# A nanobody against UPF0102 protein U2P91_02715

The target, UPF0102 protein U2P91_02715 from Eubacteriales, is modelled with this sequence: MKTHNLKKGKAGEALAVTFLENINHRICQMNYKKPSGEIDLITQDGDTLVFVEVKYRKNLDYGYPREAVNRAKQKRIAKTALWYLKEKQLDDVSVRFDVIEIYYGLDGEQVINHFENAFSF

Our starting nanobody is: QVQLVESGGGLVQPGGSLRLSCAASGFTLDDYLMSWVRQAPGEGFEWVSSIFDDEPFHDGDSAKGRFTTSRDDAKNTLYLQMSNLQPEDTGVYYCATRNLGARRRDRPSWGQGTQVTVSS

Here is the predicted structure of the unmutated complex.
Amino acid sequence: MKTHNLKKGKAGEALAVTFLENINHRICQMNYKKPSGEIDLITQDGDTLVFVEVKYRKNLDYGYPREAVNRAKQKRIAKTALWYLKEKQLDDVSVRFDVIEIYYGLDGEQVINHFENAFSF
Amino acid sequence: QVQLVESGGGLVQPGGSLRLSCAASGFTLDDYLMSWVRQAPGEGFEWVSSIFDDEPFHDGDSAKGRFTTSRDDAKNTLYLQMSNLQPEDTGVYYCATRNLGARRRDRPSWGQGTQVTVSS
């Protein structure tokens, strides 16, 4: 273990980073904030810039543990992503919005679900 | 039926102004990244200005702050205010939805365009 100061929310983001790096994403930025909103992780997957929302939940959820990112939050994430593209002068790039959901299963096993292209505009 | 219809183009002298309109039907503008794109004679397409939700974004440096995109949600209409027009602004201007994220198959791509000619 290399990091000692992560809170539970930060622990979820660290798990998402490890998961994404294992599938060849490069981490570009974490916790990008603007008045429009916040993006938990920004990564590069090949030629695609990926804006990632990380959700951390307890293992007591049944059925579909993923709560949908509602359209209002999707718009806040998208506006914030557009600000990132403007600030970095990234014209004409492919973008994607992903969700990573993290929870513990009934046996205490850590589960990470990655939903590619979870929403778009 | 989903449609985008541009209007407001015409002939204008250098230094002049025009306001283009794009009437949308069959969907609401506020849920899309909306853009103006132009094609000069013999050239490729160039993104000039965009708006998402309540925030406009300028694309590229060719407009140089002279073009502003706005939206009237009550009329479901997108506008492009163009000022200090120059001959190099001549072209066909289209209103379009622009992909933000994965491609959506249920949205219109582009309107038919409106001609803008800037000439002495």

Numbering runs sequentially along each chain, without an antibody scheme. The site joins a helical face, bearing the target's Arg71, Lys75, Lys79, Leu82 and Trp83, to a strand around Val95 and the tail ending in Phe121. The nanobody's CDR1 and CDR2 loops meet the helix, while CDR3 follows the tail.

All structures and binding effects here are computed, and none is measured. Each variant is built on, and compared with, the best design so far, which we call the template. Substitutions are always in the nanobody.

## CDR2 and the helix

We begin with valine in place of Phe52 and phenylalanine in place of Glu55. Phe52 rests against the target's Lys75, Ala78, Lys79, Leu82 and Phe121, while Glu55 lies against Lys79 and hydrogen-bonds to Trp83. The pair is expected to reduce affinity sharply. No reliable binding mode emerges, perhaps because valine cannot fill the ring's space or phenylalanine cannot supply the hydrogen bond.

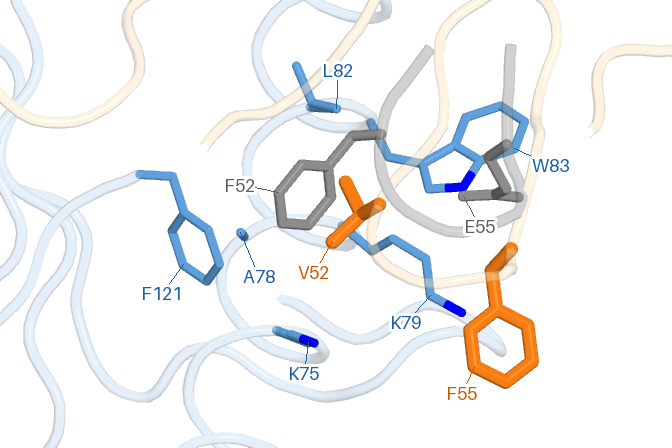
Valine for Phe52 and phenylalanine for Glu55 near target Lys79, Leu82 and Trp83, with old side chains gray, new ones orange and target residues blue. In every panel, a dashed line is a polar contact in that particular model; the description keeps to bonds found in a majority of the models.

Next, tyrosine replaces Phe57, which touches target Leu82, and serine replaces Gly101, which grazes the Val95 strand. Again we expect much lower affinity. The nanobody's placement becomes uncertain, and either added hydroxyl could be poorly accommodated.

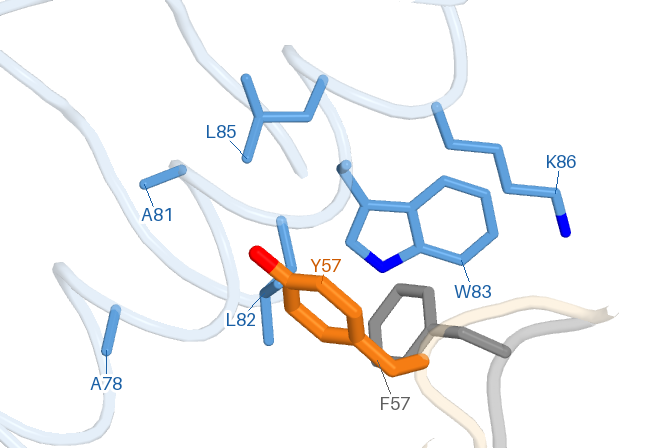
Tyrosine for Phe57, overlaid on the template's pose near target Leu82 and Trp83.

## CDR3 along the strand and tail

Now take valine in place of Asn99, which brushes target Phe121, with leucine in place of Gly101 beside the strand. A large reduction in affinity is expected. There is no dependable pose to inspect, though leucine may crowd a turn suited to glycine.

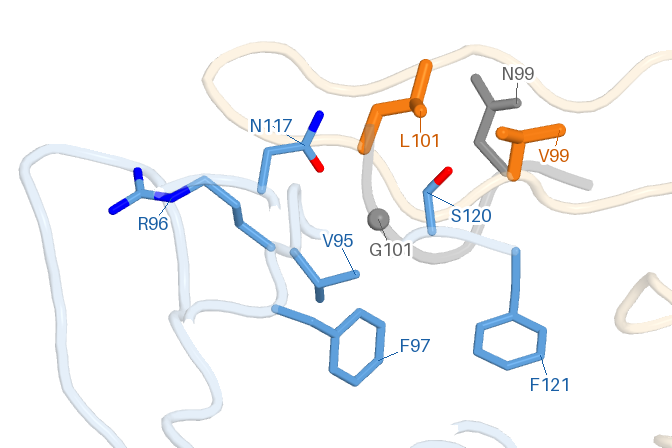
Leucine for Gly101 and valine for Asn99 near target Val95, Phe97 and Phe121.

We then put glycine in place of Ala102 and proline in place of Asp106. Ala102 touches target Asn117 and hydrogen-bonds through its backbone to Ser120; Asp106 has no lasting contact. This variant is expected to enhance affinity and becomes the template. Gly102 keeps the Ser120 bond and adds backbone bonds to Val95 and Asn117, and the nanobody's Arg103 also bonds to Asn117. Glycine probably lets the backbone approach more closely, although Pro106, still off the target, may help shape the loop.

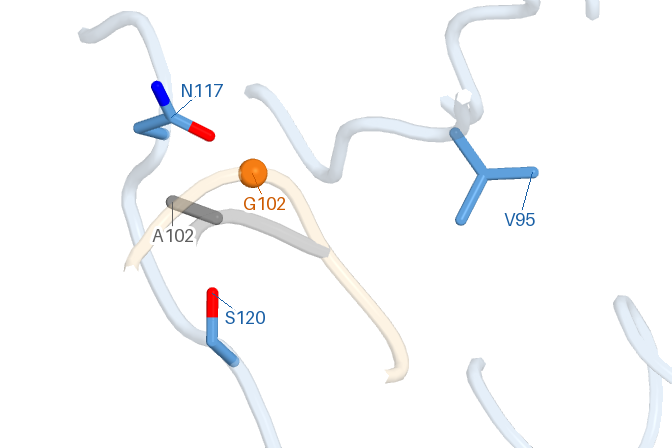
Glycine for Ala102 with target Val95, Asn117 and Ser120.

## Around Leu82 and Phe121

Leucine now replaces both Phe57, which lies against target Leu82 and Trp83, and Arg105, which touches Phe121 near the like-charged Arg71. Expected affinity falls steeply. The model finds no convincing pose, so greasiness alone may be insufficient at these positions.

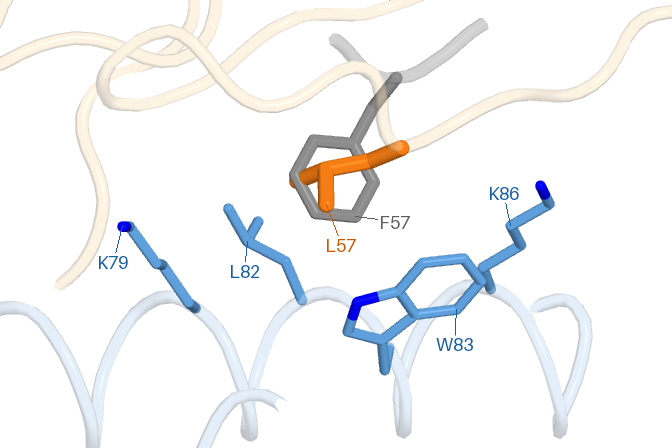
Leucine for Phe57 near target Leu82 and Trp83.

Consider isoleucine in place of Leu100, with lysine in place of Arg105. Leu100 nestles among the target's Leu82, Phe97 and Phe121 and shares a backbone hydrogen bond with Phe121. These conservative substitutions are expected to reduce affinity. Isoleucine keeps those contacts, but Lys105 leaves Phe121 while staying near Arg71, and Gly102 loses its bond to Asn117. These losses apparently outweigh new links from CDR2 to Lys75 and Lys86.

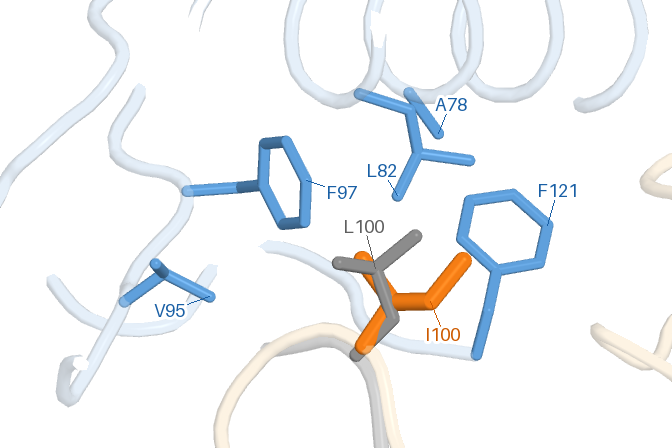
Isoleucine for Leu100 among target Leu82, Phe97 and Phe121.

Asparagine in place of Asp53, a salt-bridge partner of target Lys79, comes with tyrosine in place of Phe57, beside Leu82 and Trp83. We expect this to reduce affinity greatly. No trustworthy pose results; the missing charge, the added hydroxyl or both could be responsible.

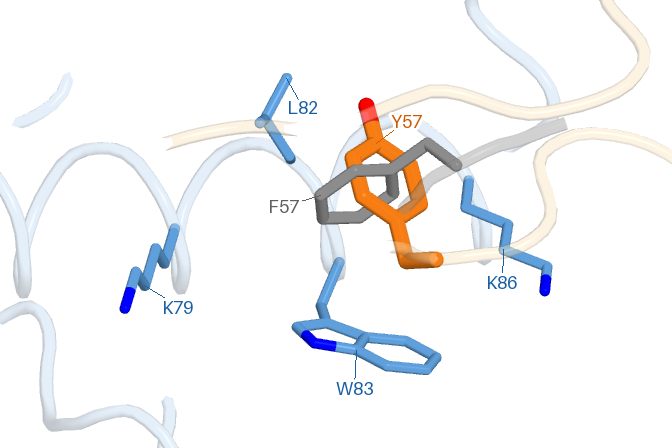
Tyrosine for Phe57 near target Lys79, Leu82 and Trp83.

Here glutamate replaces Leu100 in its hydrophobic niche, and valine replaces Arg105 against target Phe121. The expected drop in affinity is large. The binding mode is unresolved, plausibly because burying a carboxylate among nonpolar side chains is costly.

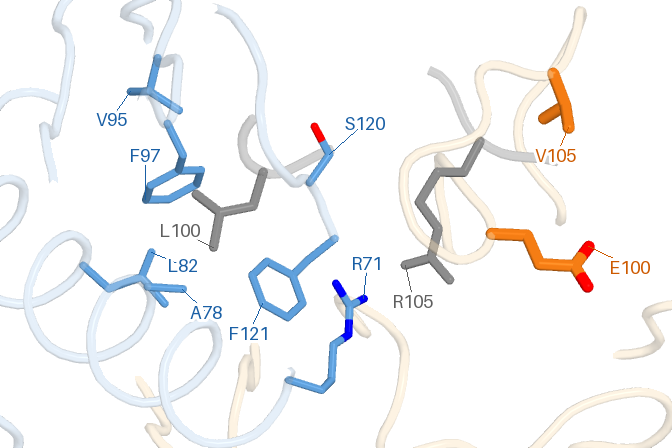
Glutamate for Leu100 and valine for Arg105, overlaid on the template's pose near target Arg71, Leu82 and Phe121.

What about tryptophan in place of Asn99, at the edge of target Phe121, and leucine in place of Gly102, which bonds to Val95, Asn117 and Ser120? Together they are expected to reduce affinity substantially. Tryptophan still only skims Phe121. Leu102 touches Asn117 and keeps the Ser120 bond, but the loop's bonds to Val95 and Asn117 disappear, suggesting that bulk holds it away.

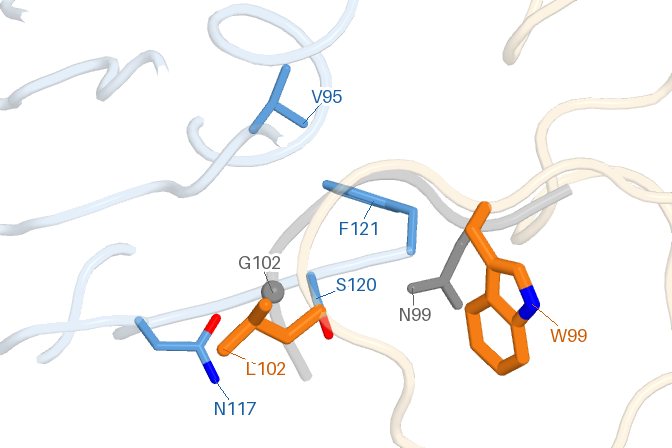
Leucine for Gly102 and tryptophan for Asn99 near target Val95, Asn117 and Phe121.

Serine now replaces Glu55, beside target Lys79 and Trp83, while valine replaces Leu100, against Leu82, Phe97 and Phe121. Much weaker binding is expected. The complex is too uncertain to read, but either shorter side chain might fall short of its partners.

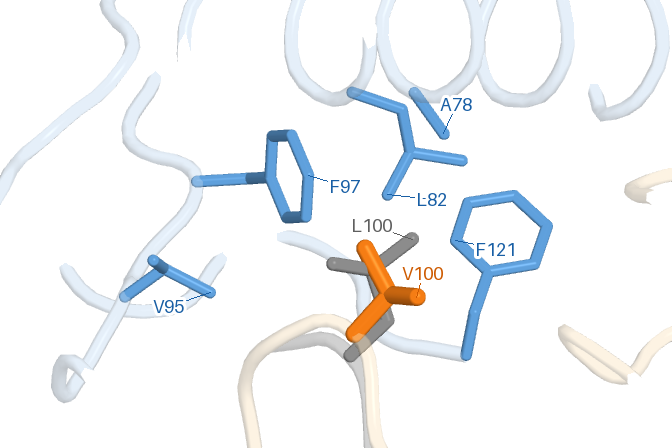
Valine for Leu100 near target Leu82, Phe97 and Phe121.

Glutamine in place of Phe57 accompanies isoleucine in place of Leu100; both original residues touch target Leu82. This, too, is expected to reduce affinity markedly. Isoleucine again preserves its contacts, whereas glutamine leaves Trp83 and scarcely reaches Leu82, and Arg103 loses its bond to Asn117. The missing ring is a likely contributor.

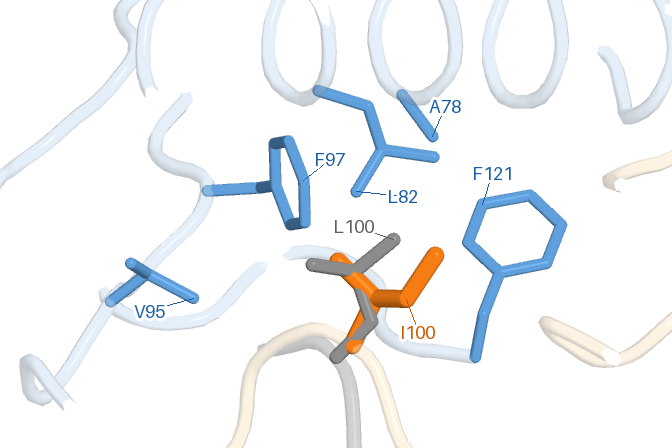
Isoleucine for Leu100 beside target Ala78, Leu82 and Phe97.

## CDR1 and the Arg71 edge

We turn to serine in place of Asp31, which forms a salt bridge with target Arg71, and histidine in place of Arg105, which touches Phe121. Affinity is expected to decrease. Serine only brushes Arg71, histidine finds no steady partner, and Arg103 releases Asn117. Removing a repulsion at 105 seemingly cannot repay these losses.

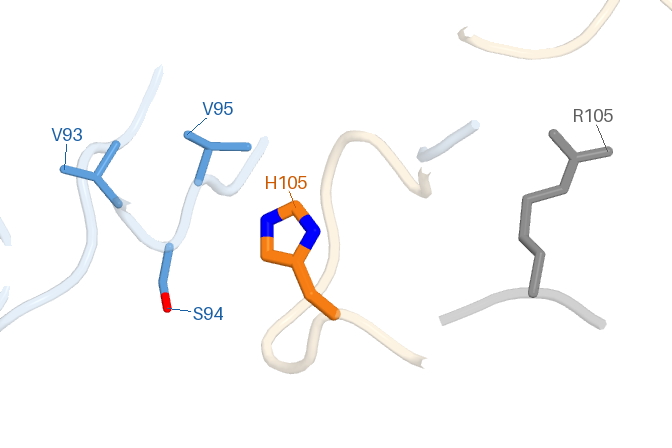
Histidine for Arg105 near target Val93, Ser94 and Val95, with the template overlaid on the new pose.

Valine then replaces the same Asp31, and lysine replaces Arg107, which hydrogen-bonds to target Phe121's backbone. We expect the combination to reduce affinity. Both interactions vanish, along with hydrogen bonds to Lys75, Val95 and Asn117, so the original charged groups may help position neighbouring residues.

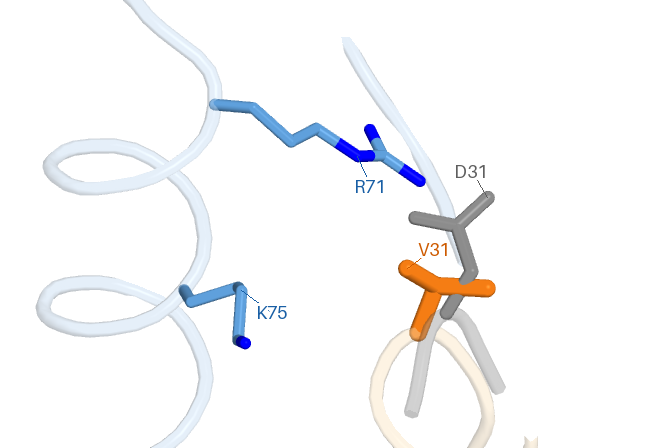
Valine for Asp31 near target Arg71 and Lys75.

## The Ser94 side of the site

Next comes isoleucine in place of Pro56, which has no steady contact, and glycine in place of Arg103, which hydrogen-bonds to target Asn117 and Ser120. The pair is expected to enhance affinity, and we adopt it as the template. Ile56 just reaches Trp83. Gly103 trades the old bonds for backbone bonds to Ser94 and Val95, Arg104 bonds to Ser94, and Arg105 leaves Arg71 and Phe121 to pair with Asp92. Added flexibility probably lets CDR3 settle along the strand, though CDR2 also gains contacts with Lys75 and Lys86.

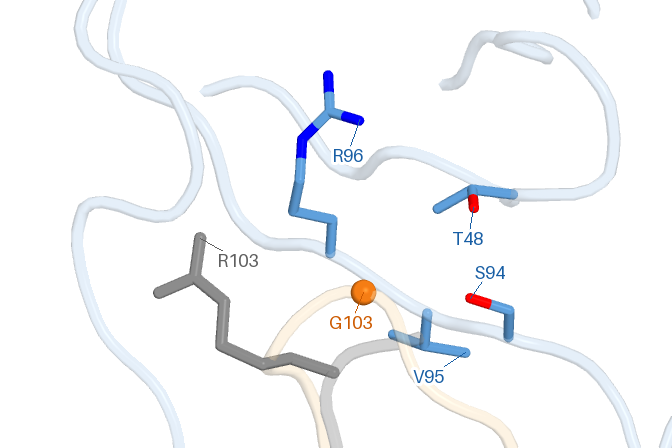
Glycine for Arg103 near target Ser94 and Val95, with the previous template overlaid on the new pose.

Proline now replaces Leu100, which touches target Leu82 and Phe97 and bonds to Phe121, while leucine replaces Arg105, the partner of Asp92 and Ser94. A steep reduction in affinity is expected. Proline, lacking an amide hydrogen, loses the Phe121 bond and also leaves Phe97. Leu105 makes no stable contact, and several backbone bonds to Ser94 and Val95 break, suggesting the loop has lost its anchors.

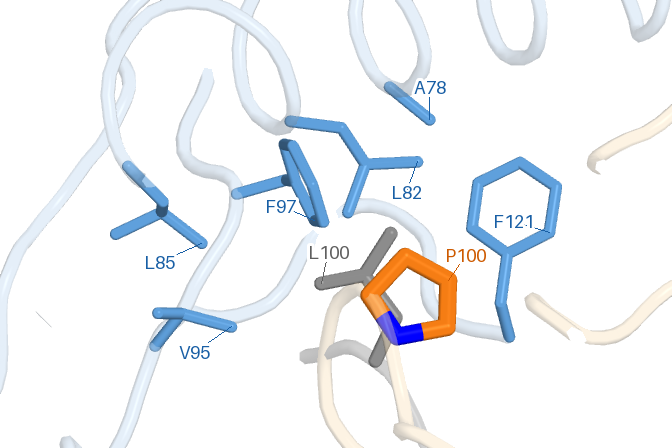
Proline for Leu100 among target Leu82, Phe97 and Phe121.

Leucines next replace Gly101, which skims the strand, and Gly102, which bonds to target Val95 and Asn117. This variant is expected to reduce affinity. Leu101 gains packing against Val95, but the bonds at 102 disappear, Leu100 loses its Phe97 contact and Phe121 bond, and Arg105 returns toward Arg71. The added bulk probably displaces the loop.

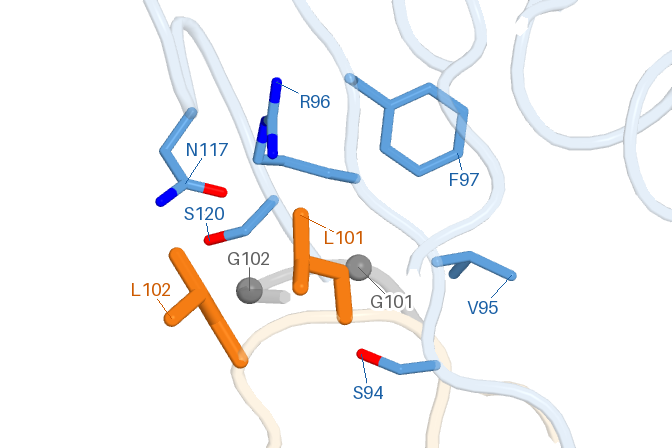
Leucines for Gly101 and Gly102 near target Val95, Phe97 and Asn117.

## The rim beside Phe121

We put alanine in place of Tyr32, which has no persistent target contact, and proline in place of Asn99, which grazes target Phe121. Enhanced affinity is expected, making this the template. Neither residue gains a contact, and Arg105 stops touching Ser94, so the contacts do not explain the result. Proline might stiffen CDR3 usefully.

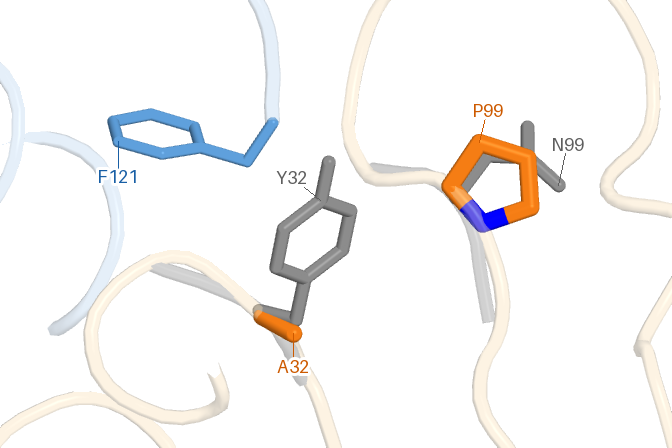
Proline for Asn99 and alanine for Tyr32, with target Phe121.

## What this target wants

The best design carries Ala32, Ile56, Pro99, Gly102, Gly103 and Pro106. It has a confidently modelled interface and is expected to bind far more tightly than the start.

Its sequence is: QVQLVESGGGLVQPGGSLRLSCAASGFTLDDALMSWVRQAPGEGFEWVSSIFDDEIFHDGDSAKGRFTTSRDDAKNTLYLQMSNLQPEDTGVYYCATRPLGGGRRPRPSWGQGTQVTVSS

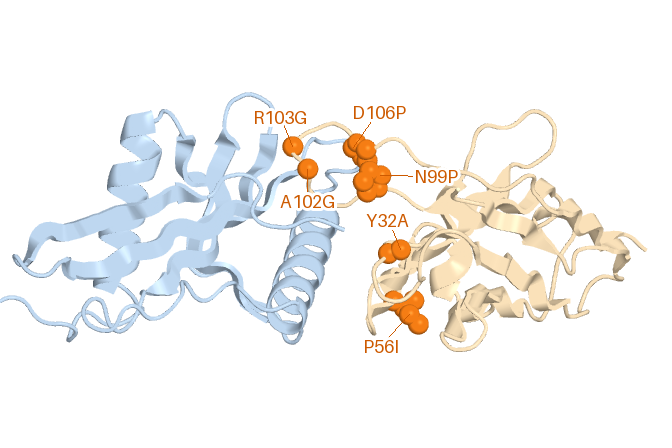
The final complex, with the target pale blue, the nanobody pale orange and side chains changed from the start as orange spheres.

Because substitutions came in pairs, individual contributions remain inferences. The predictions favor a hydrophobic centre, with the nanobody's Phe52, Phe57 and Leu100 gathered around target Leu82. Around it they favor acids at 31, 53, 54 and 59 facing the helix's arginine and lysines, Glu55 bonding to Trp83, and Arg105 reaching Asp92.

In CDR3 they favor glycines at 101 to 103, which appear to let the backbone bond to target Ser94, Val95 and Asn117, with prolines tolerated at 99 and 106. They argue against bulk in that glycine stretch, charge or proline at 100, neutralizing the acids, and even conservative replacement of the central hydrophobic residues.